Q: The target is a type II toxin-antitoxin system HicB family antitoxin from Sphingomonadales: MLSYALRLSGRYDGMVIATIPDVPEARAIGRDDQEACEQALCALEAVLETYQAEGRAFPEPRATGSLTVTTTKYVTLAEA

The starting binder is a nanobody of 120 residues: QVQLQESGGGLVQAGGSLRLSCAASGSFFRIFLMGWYRQAPGKEREQVAGIFSRGSTYYADSVKGRFTISRDNDTVYLQMNSLKPEDTAVYYCAADQLDPDGRGILTIYWGQGTQVTVSS

Here is the predicted structure of the unmutated complex.
Amino acid sequence: MLSYALRLSGRYDGMVIATIPDVPEARAIGRDDQEACEQALCALEAVLETYQAEGRAFPEPRATGSLTVTTTKYVTLAEA
Amino acid sequence: QVQLQESGGGLVQAGGSLRLSCAASGSFFRIFLMGWYRQAPGKEREQVAGIFSRGSTYYADSVKGRFTISRDNDTVYLQMNSLKPEDTAVYYCAADQLDPDGRGILTIYWGQGTQVTVSS
């Protein structure tokens, strides 16, 4: 189980942007906060798959905040 | 593939003005947000201003009221007024493109950067 701080924008053009400060390549949008969080998880998992394929250590979760995104996929897939 | 080219940086005295331009070329499929970031030496890159595909704008608190972002076709402008030494940085144009196969995943493209130096 791996968790990172998540930041949500205000609503612009009916959309919310989700960013992950410790994994800046992982960026997503949604029509509301919930959808943006769901898309951010997908973006995070795609980016971490690239890290794993390159043999890179995953970024440390140094950023703080009340919102987090949590993946269990790489704990389940860690042996790949 | 989006290519971004910045221009308009330079040296200016405090209180002065500069206008940055960012010309976009290549594929504009599903560009959601264009805008400007800046990075001073030893600091993290920060978003300064953005303009969304339907015209909404965003400004960092530190520049609100002094900077104005606008768009004319494929060119995005940043009008910077009442410049302060704290505004000294490399300014980068950026574009967030929606992944053509994904729903809401963004890919960011960067320009090369243009130096803005504000002397006191």

With residues numbered sequentially along each chain, where do the two meet?

A: The binder's CDR2 lies against target loop residues Y12 and D13, while F32 in CDR1 rests on target strand residues M15, I17 and I29. CDR3 follows the target strand from R27 to I29 and reaches a helix at C42 and A43. All structures and effects on binding here are computed, not measured. Each step mutates the template, meaning the best design so far.

Q: Would G102N be a step backward for this binder?

A: Yes, predicted binding worsens, and the template stays. G102 in CDR3 has no stable contact with the target, and the asparagine variant cannot be placed reliably, so the contacts offer no explanation.

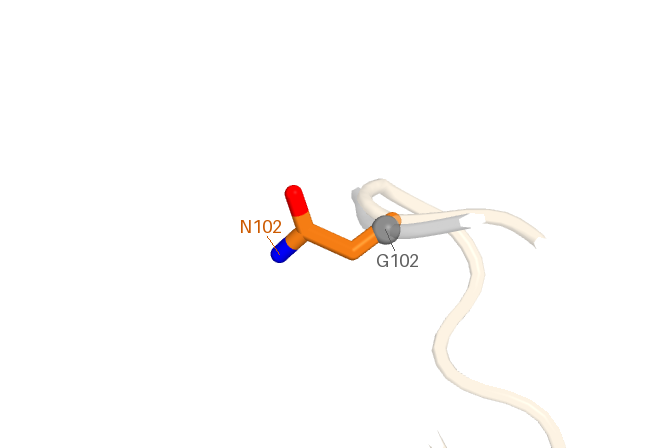
G102N is shown with no target residue near enough to draw; close-ups have the old side chain gray, the new one orange and target residues blue. Throughout, dashed lines are the polar contacts of just the one model drawn; the text goes by what most predictions agree on, which may be fewer bonds.

Q: Is binding to the target enhanced by R54L?

A: Yes, it is predicted to be enhanced, and R54L enters the template. Both residues at this CDR2 position lie against target D13 and hydrogen-bond to it through their backbone. With leucine, neighbouring binder S53 adds its own backbone bond to D13, suggesting a better-seated loop.

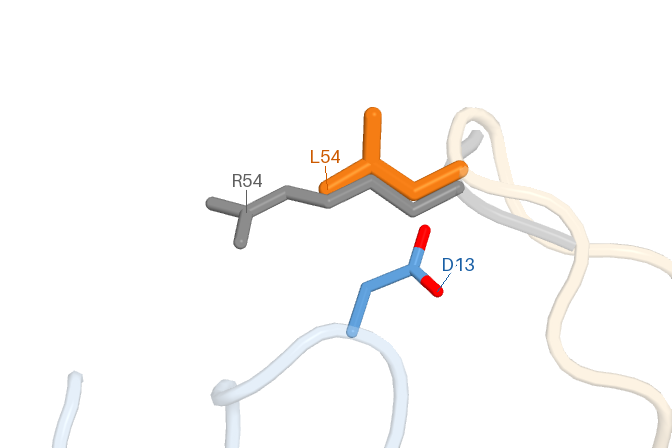
R54L is shown with target D13.

Q: Is G104R likely to be harmful to binding?

A: Yes, very harmful in the prediction, so glycine stays. The backbone of G104 in CDR3 hydrogen-bonds to target Q39 and to the backbone of target I29. With arginine, no dependable binding mode emerges, perhaps because such a close approach leaves no room for a long side chain.

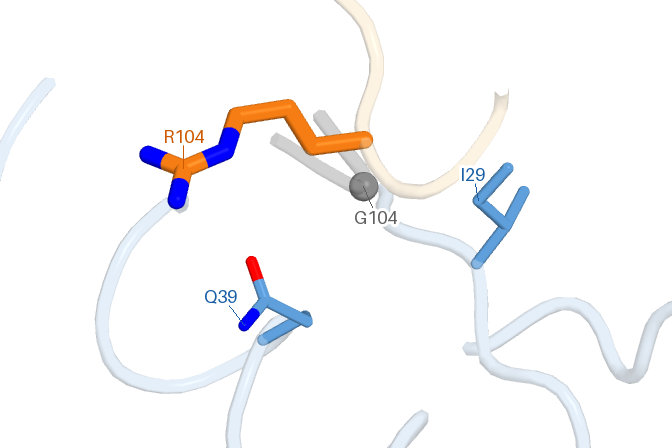
G104R is shown with target I29 and Q39.

Q: Would D96N set the binder back?

A: Yes, modelled binding worsens greatly, and the mutation is dropped. D96 in CDR3 forms a salt bridge with target R27, whereas the variant has no clear placement. Asparagine is similar in size but neutral, so the charge probably matters.

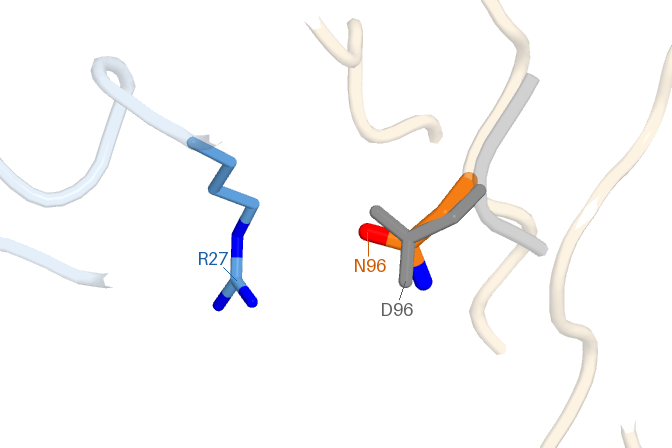
D96N is shown with target R27.

Q: Does F52Q enhance binding?

A: No, predicted binding is sharply diminished, so F52 remains. This CDR2 ring nestles against target Y12, D13 and I17. Flexible, polar glutamine leaves the complex uncertain, plausibly because it cannot replace that broad nonpolar face.

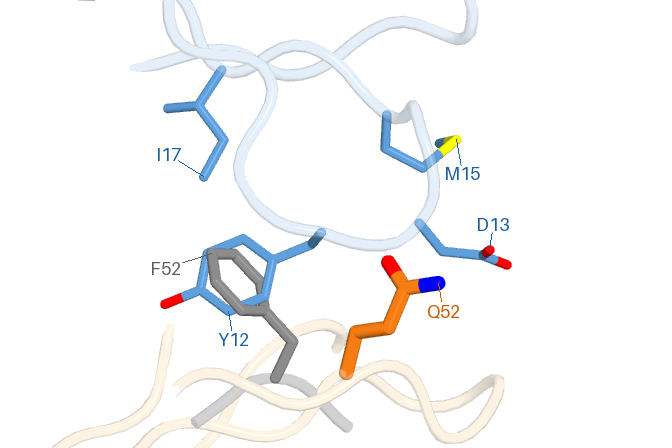
F52Q is shown with target Y12, D13, M15 and I17.

Q: Is F52H likely to be harmful?

A: Yes, it is expected to be very harmful, and the template is unchanged. Again the packing against target Y12, D13 and I17 gives way to an unreliable placement. Histidine is aromatic but smaller and more polar, so a ring alone seems insufficient.

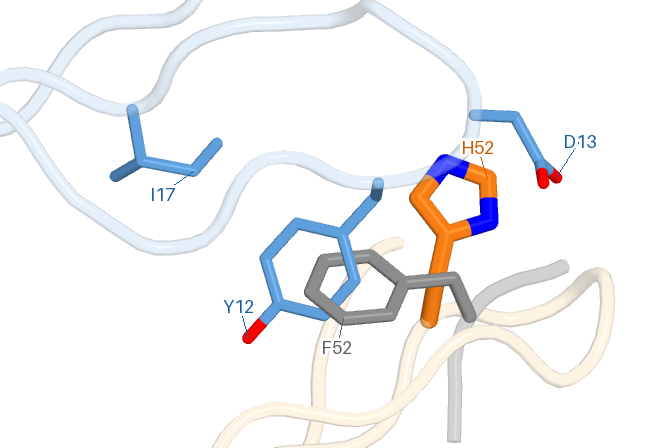
F52H is shown with target Y12, D13 and I17.

Q: Would Y58F be a step backward?

A: Yes, computed binding worsens greatly, so tyrosine stays. Y58 in CDR2 leans on target Y12, and without its hydroxyl the binder finds no convincing position. No hydrogen bond from that hydroxyl to the target is seen, so the contacts do not explain the loss.

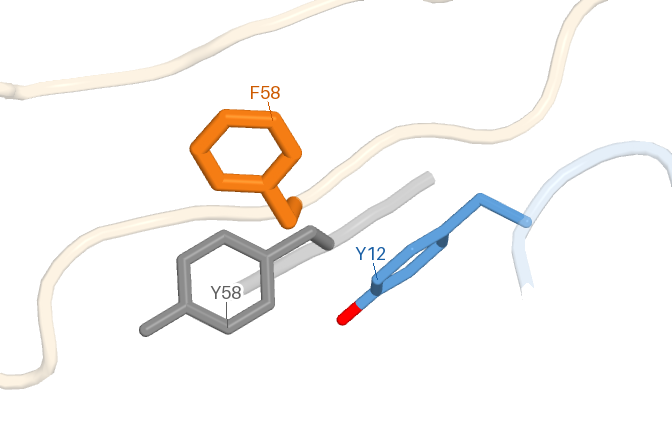
Y58F is shown with target Y12.

Q: Is binding enhanced by the L33M variant?

A: Yes, predicted binding is enhanced, and L33M joins the template. Leucine at this CDR1 position only grazes target I17, and methionine only grazes target R27. Its flexibility may improve the local fit, but such faint contacts establish no cause.

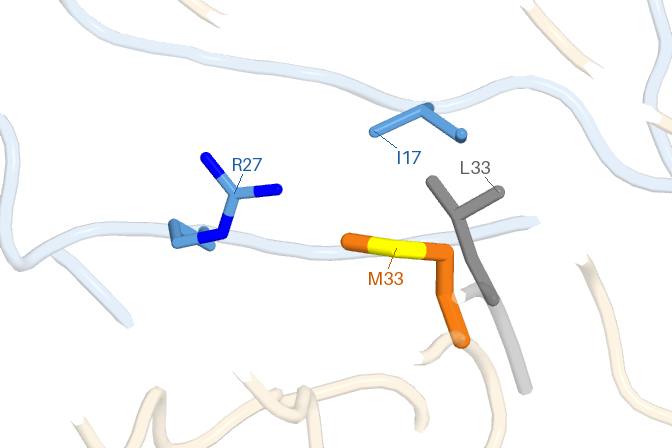
L33M is shown with target I17 and R27.

Q: Is I108L likely to hurt binding?

A: No, it is predicted to be neutral, and the template keeps I108. Both isomers rest against target R27 from CDR3. Binder framework residue Y37 loses a hydrogen bond to R27, at no evident overall cost.

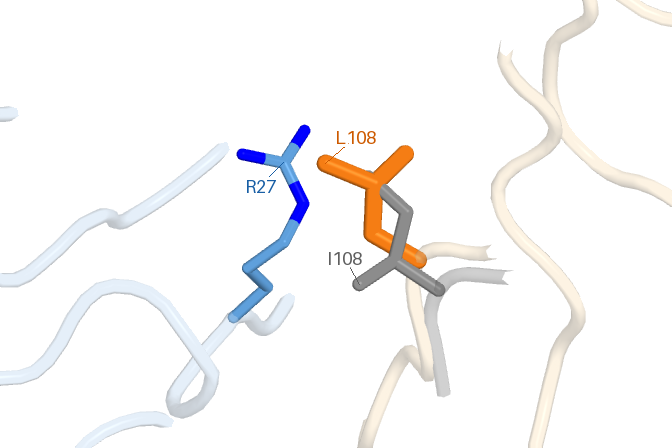
I108L is shown with target R27.

Q: Would I105E be a setback?

A: Yes, a large one for modelled binding, so it is discarded. I105 in CDR3 covers C42 and A43 on the target helix, while the glutamate variant has no trustworthy placement. That small nonpolar patch probably cannot compensate for burying a charge.

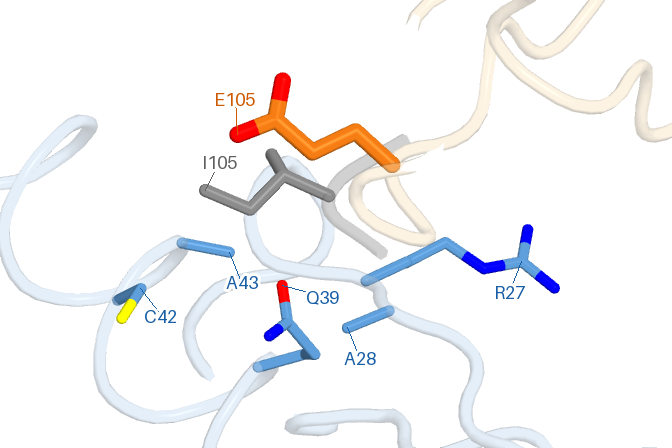
I105E is shown with target R27, A28, Q39, C42 and A43.

Q: Does L106P enhance binding?

A: No, expected binding is greatly diminished, and leucine stays. L106 in CDR3 lies along target R27, A28 and I29, bonding backbone to backbone with R27. Proline leaves the complex unresolved. It lacks an amide hydrogen and constrains the backbone, either of which could disrupt this pairing.

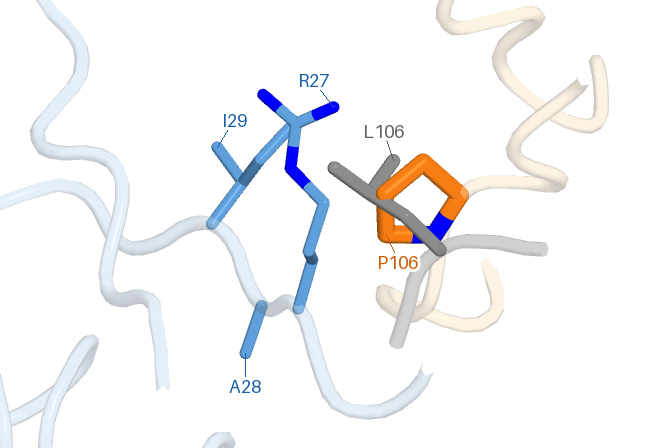
L106P is shown with target R27, A28 and I29.

Q: Is S56T likely to be harmful?

A: Yes, it is predicted to be harmful, so serine is retained. S56 in CDR2 touches target Y12 and hydrogen-bonds to target D13 through both backbone and side chain. Threonine keeps the Y12 contact and the bond between side chains but loses those involving either backbone. Its extra methyl may nudge the loop out of line.

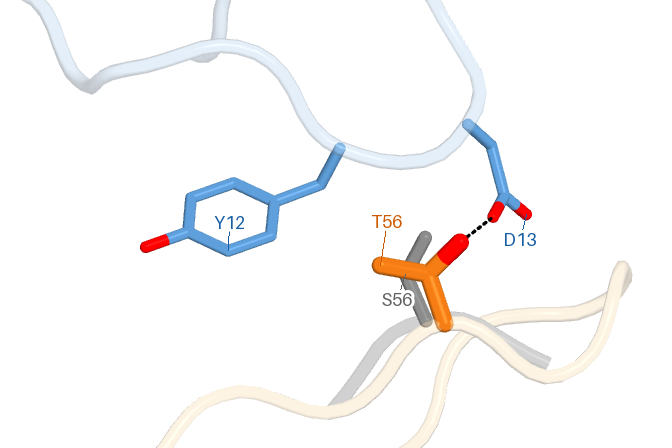
S56T is shown with target Y12 and D13.

Q: Would G102N be a step backward on the present template?

A: No, it is a predicted step forward, and it is adopted. Where glycine has no lasting contact, asparagine now hydrogen-bonds to target Q39, although binder G104 loses its bond to Q39 and binder L106 its contact with target A28. The template has gained L33M/R54L since the earlier attempt, so this mutation's effect appears to depend on its background.

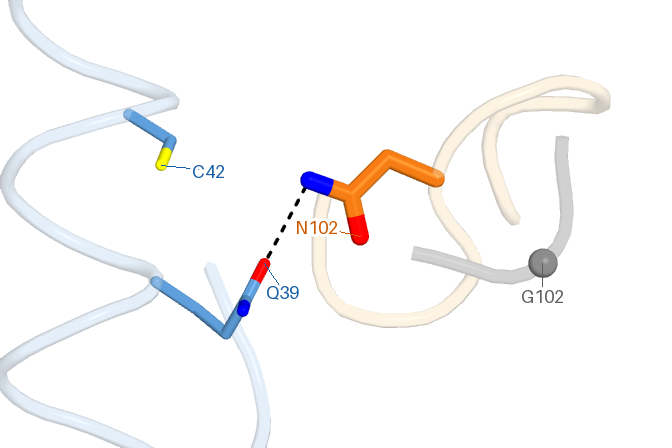
G102N is shown with target Q39 and C42.

Q: Is binding enhanced by L54K?

A: No, computed binding is greatly diminished, so L54 stays. Lysine keeps the packing and backbone bond with target D13. Elsewhere, binder N102 loses its bond to target Q39, while binder L106 regains target A28. Leucine has now beaten both arginine and lysine, suggesting that positive charge suits this position poorly despite the nearby aspartate.

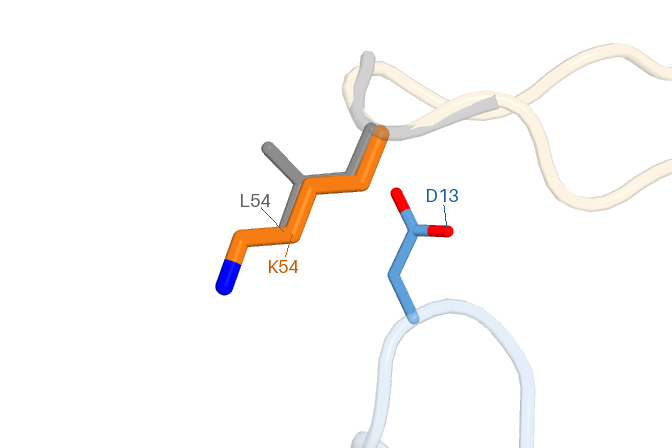
L54K is shown with target D13.

Q: Is I108Y likely to harm binding?

A: Yes, the predicted harm is large, and isoleucine remains. Tyrosine still lies against target R27, and binder L106 regains target A28, so the contacts do not account for the drop. Since leucine is tolerated, the ring may simply be too bulky.

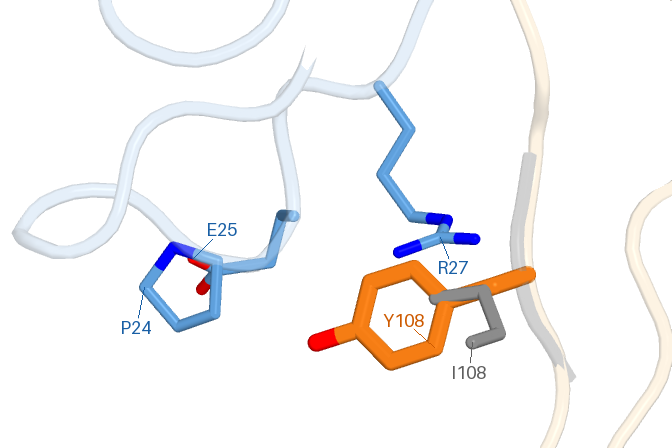
I108Y is shown with target P24, E25 and R27.

Q: Would L98P set the binder back?

A: Yes, modelled binding worsens sharply, and the template stands. L98 in CDR3 presses against target I29, whereas proline holds no consistent contact. It probably lacks the reach and may also distort the loop.

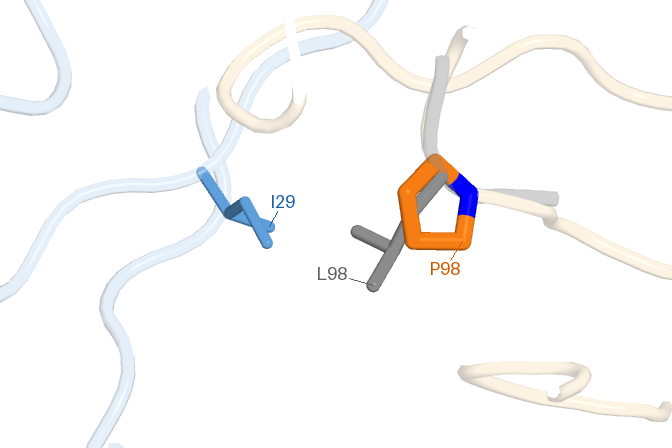
L98P is shown with target I29.

Q: Does L98K enhance binding?

A: Yes, predicted binding is enhanced, and L98K is carried forward. Lysine preserves the contact with target I29, and binder L106 regains target A28. Lysine's hydrocarbon stem may stand in for leucine while its charged tip stays in water, though the source of the gain is uncertain.

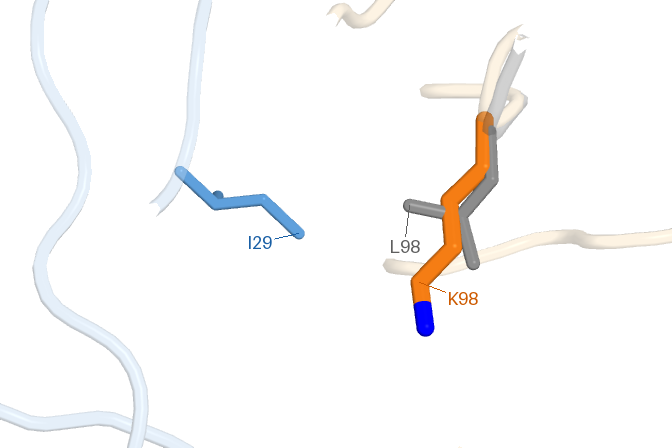
L98K is shown with target I29.

Q: Is Y58N likely to be harmful?

A: Yes, binding is expected to weaken, so Y58 stays. Asparagine still meets target Y12, presumably over less surface. Yet phenylalanine causes a larger drop on an earlier template, so size alone cannot explain the preference for tyrosine.

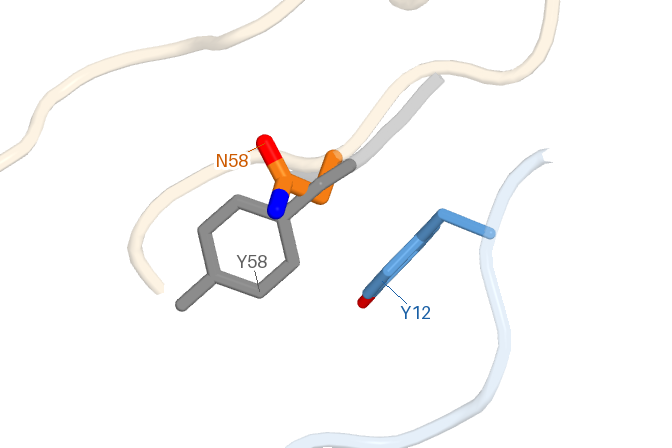
Y58N is shown with target Y12.

Q: Which design is best overall?

A: The one carrying L33M/R54L/L98K/G102N, which is predicted to bind far better than the start and has a confidently modelled interface: QVQLQESGGGLVQAGGSLRLSCAASGSFFRIFMMGWYRQAPGKEREQVAGIFSLGSTYYADSVKGRFTISRDNDTVYLQMNSLKPEDTAVYYCAADQKDPDNRGILTIYWGQGTQVTVSS

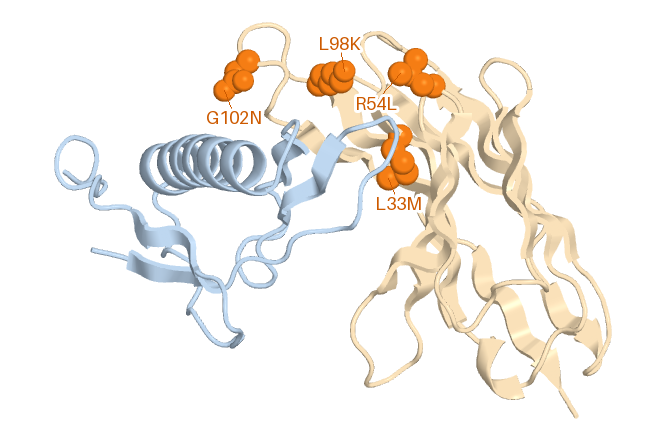
The final complex has the target pale blue, the binder pale orange and the side chains that differ from the start as orange spheres.

Q: What does this target want from a binder?

A: Around target Y12 and D13, the predictions favor a CDR2 with phenylalanine at 52, tyrosine at 58, a small hydrogen-bonding serine at 56, and leucine over a basic residue at 54.

Along the target strand from R27 to I29, they favor a CDR3 with a negative charge at 96, backbone pairing through G104 and L106, a side chain at 98 that reaches target I29, preferably lysine, and a medium aliphatic residue at 108. At the target helix, they favor the binder's nonpolar I105 and, in a suitable background, N102 bonding to target Q39. Methionine is preferred at binder position 33 for unclear reasons, while binder F32 and Y37 make contacts whose importance no substitution tests.

The predictions disfavor proline at binder positions 98 and 106, arginine at 104, tyrosine at 108, and polar replacements at 52 and 105. Even conservative-looking mutations such as D96N, S56T and Y58F carry a predicted cost.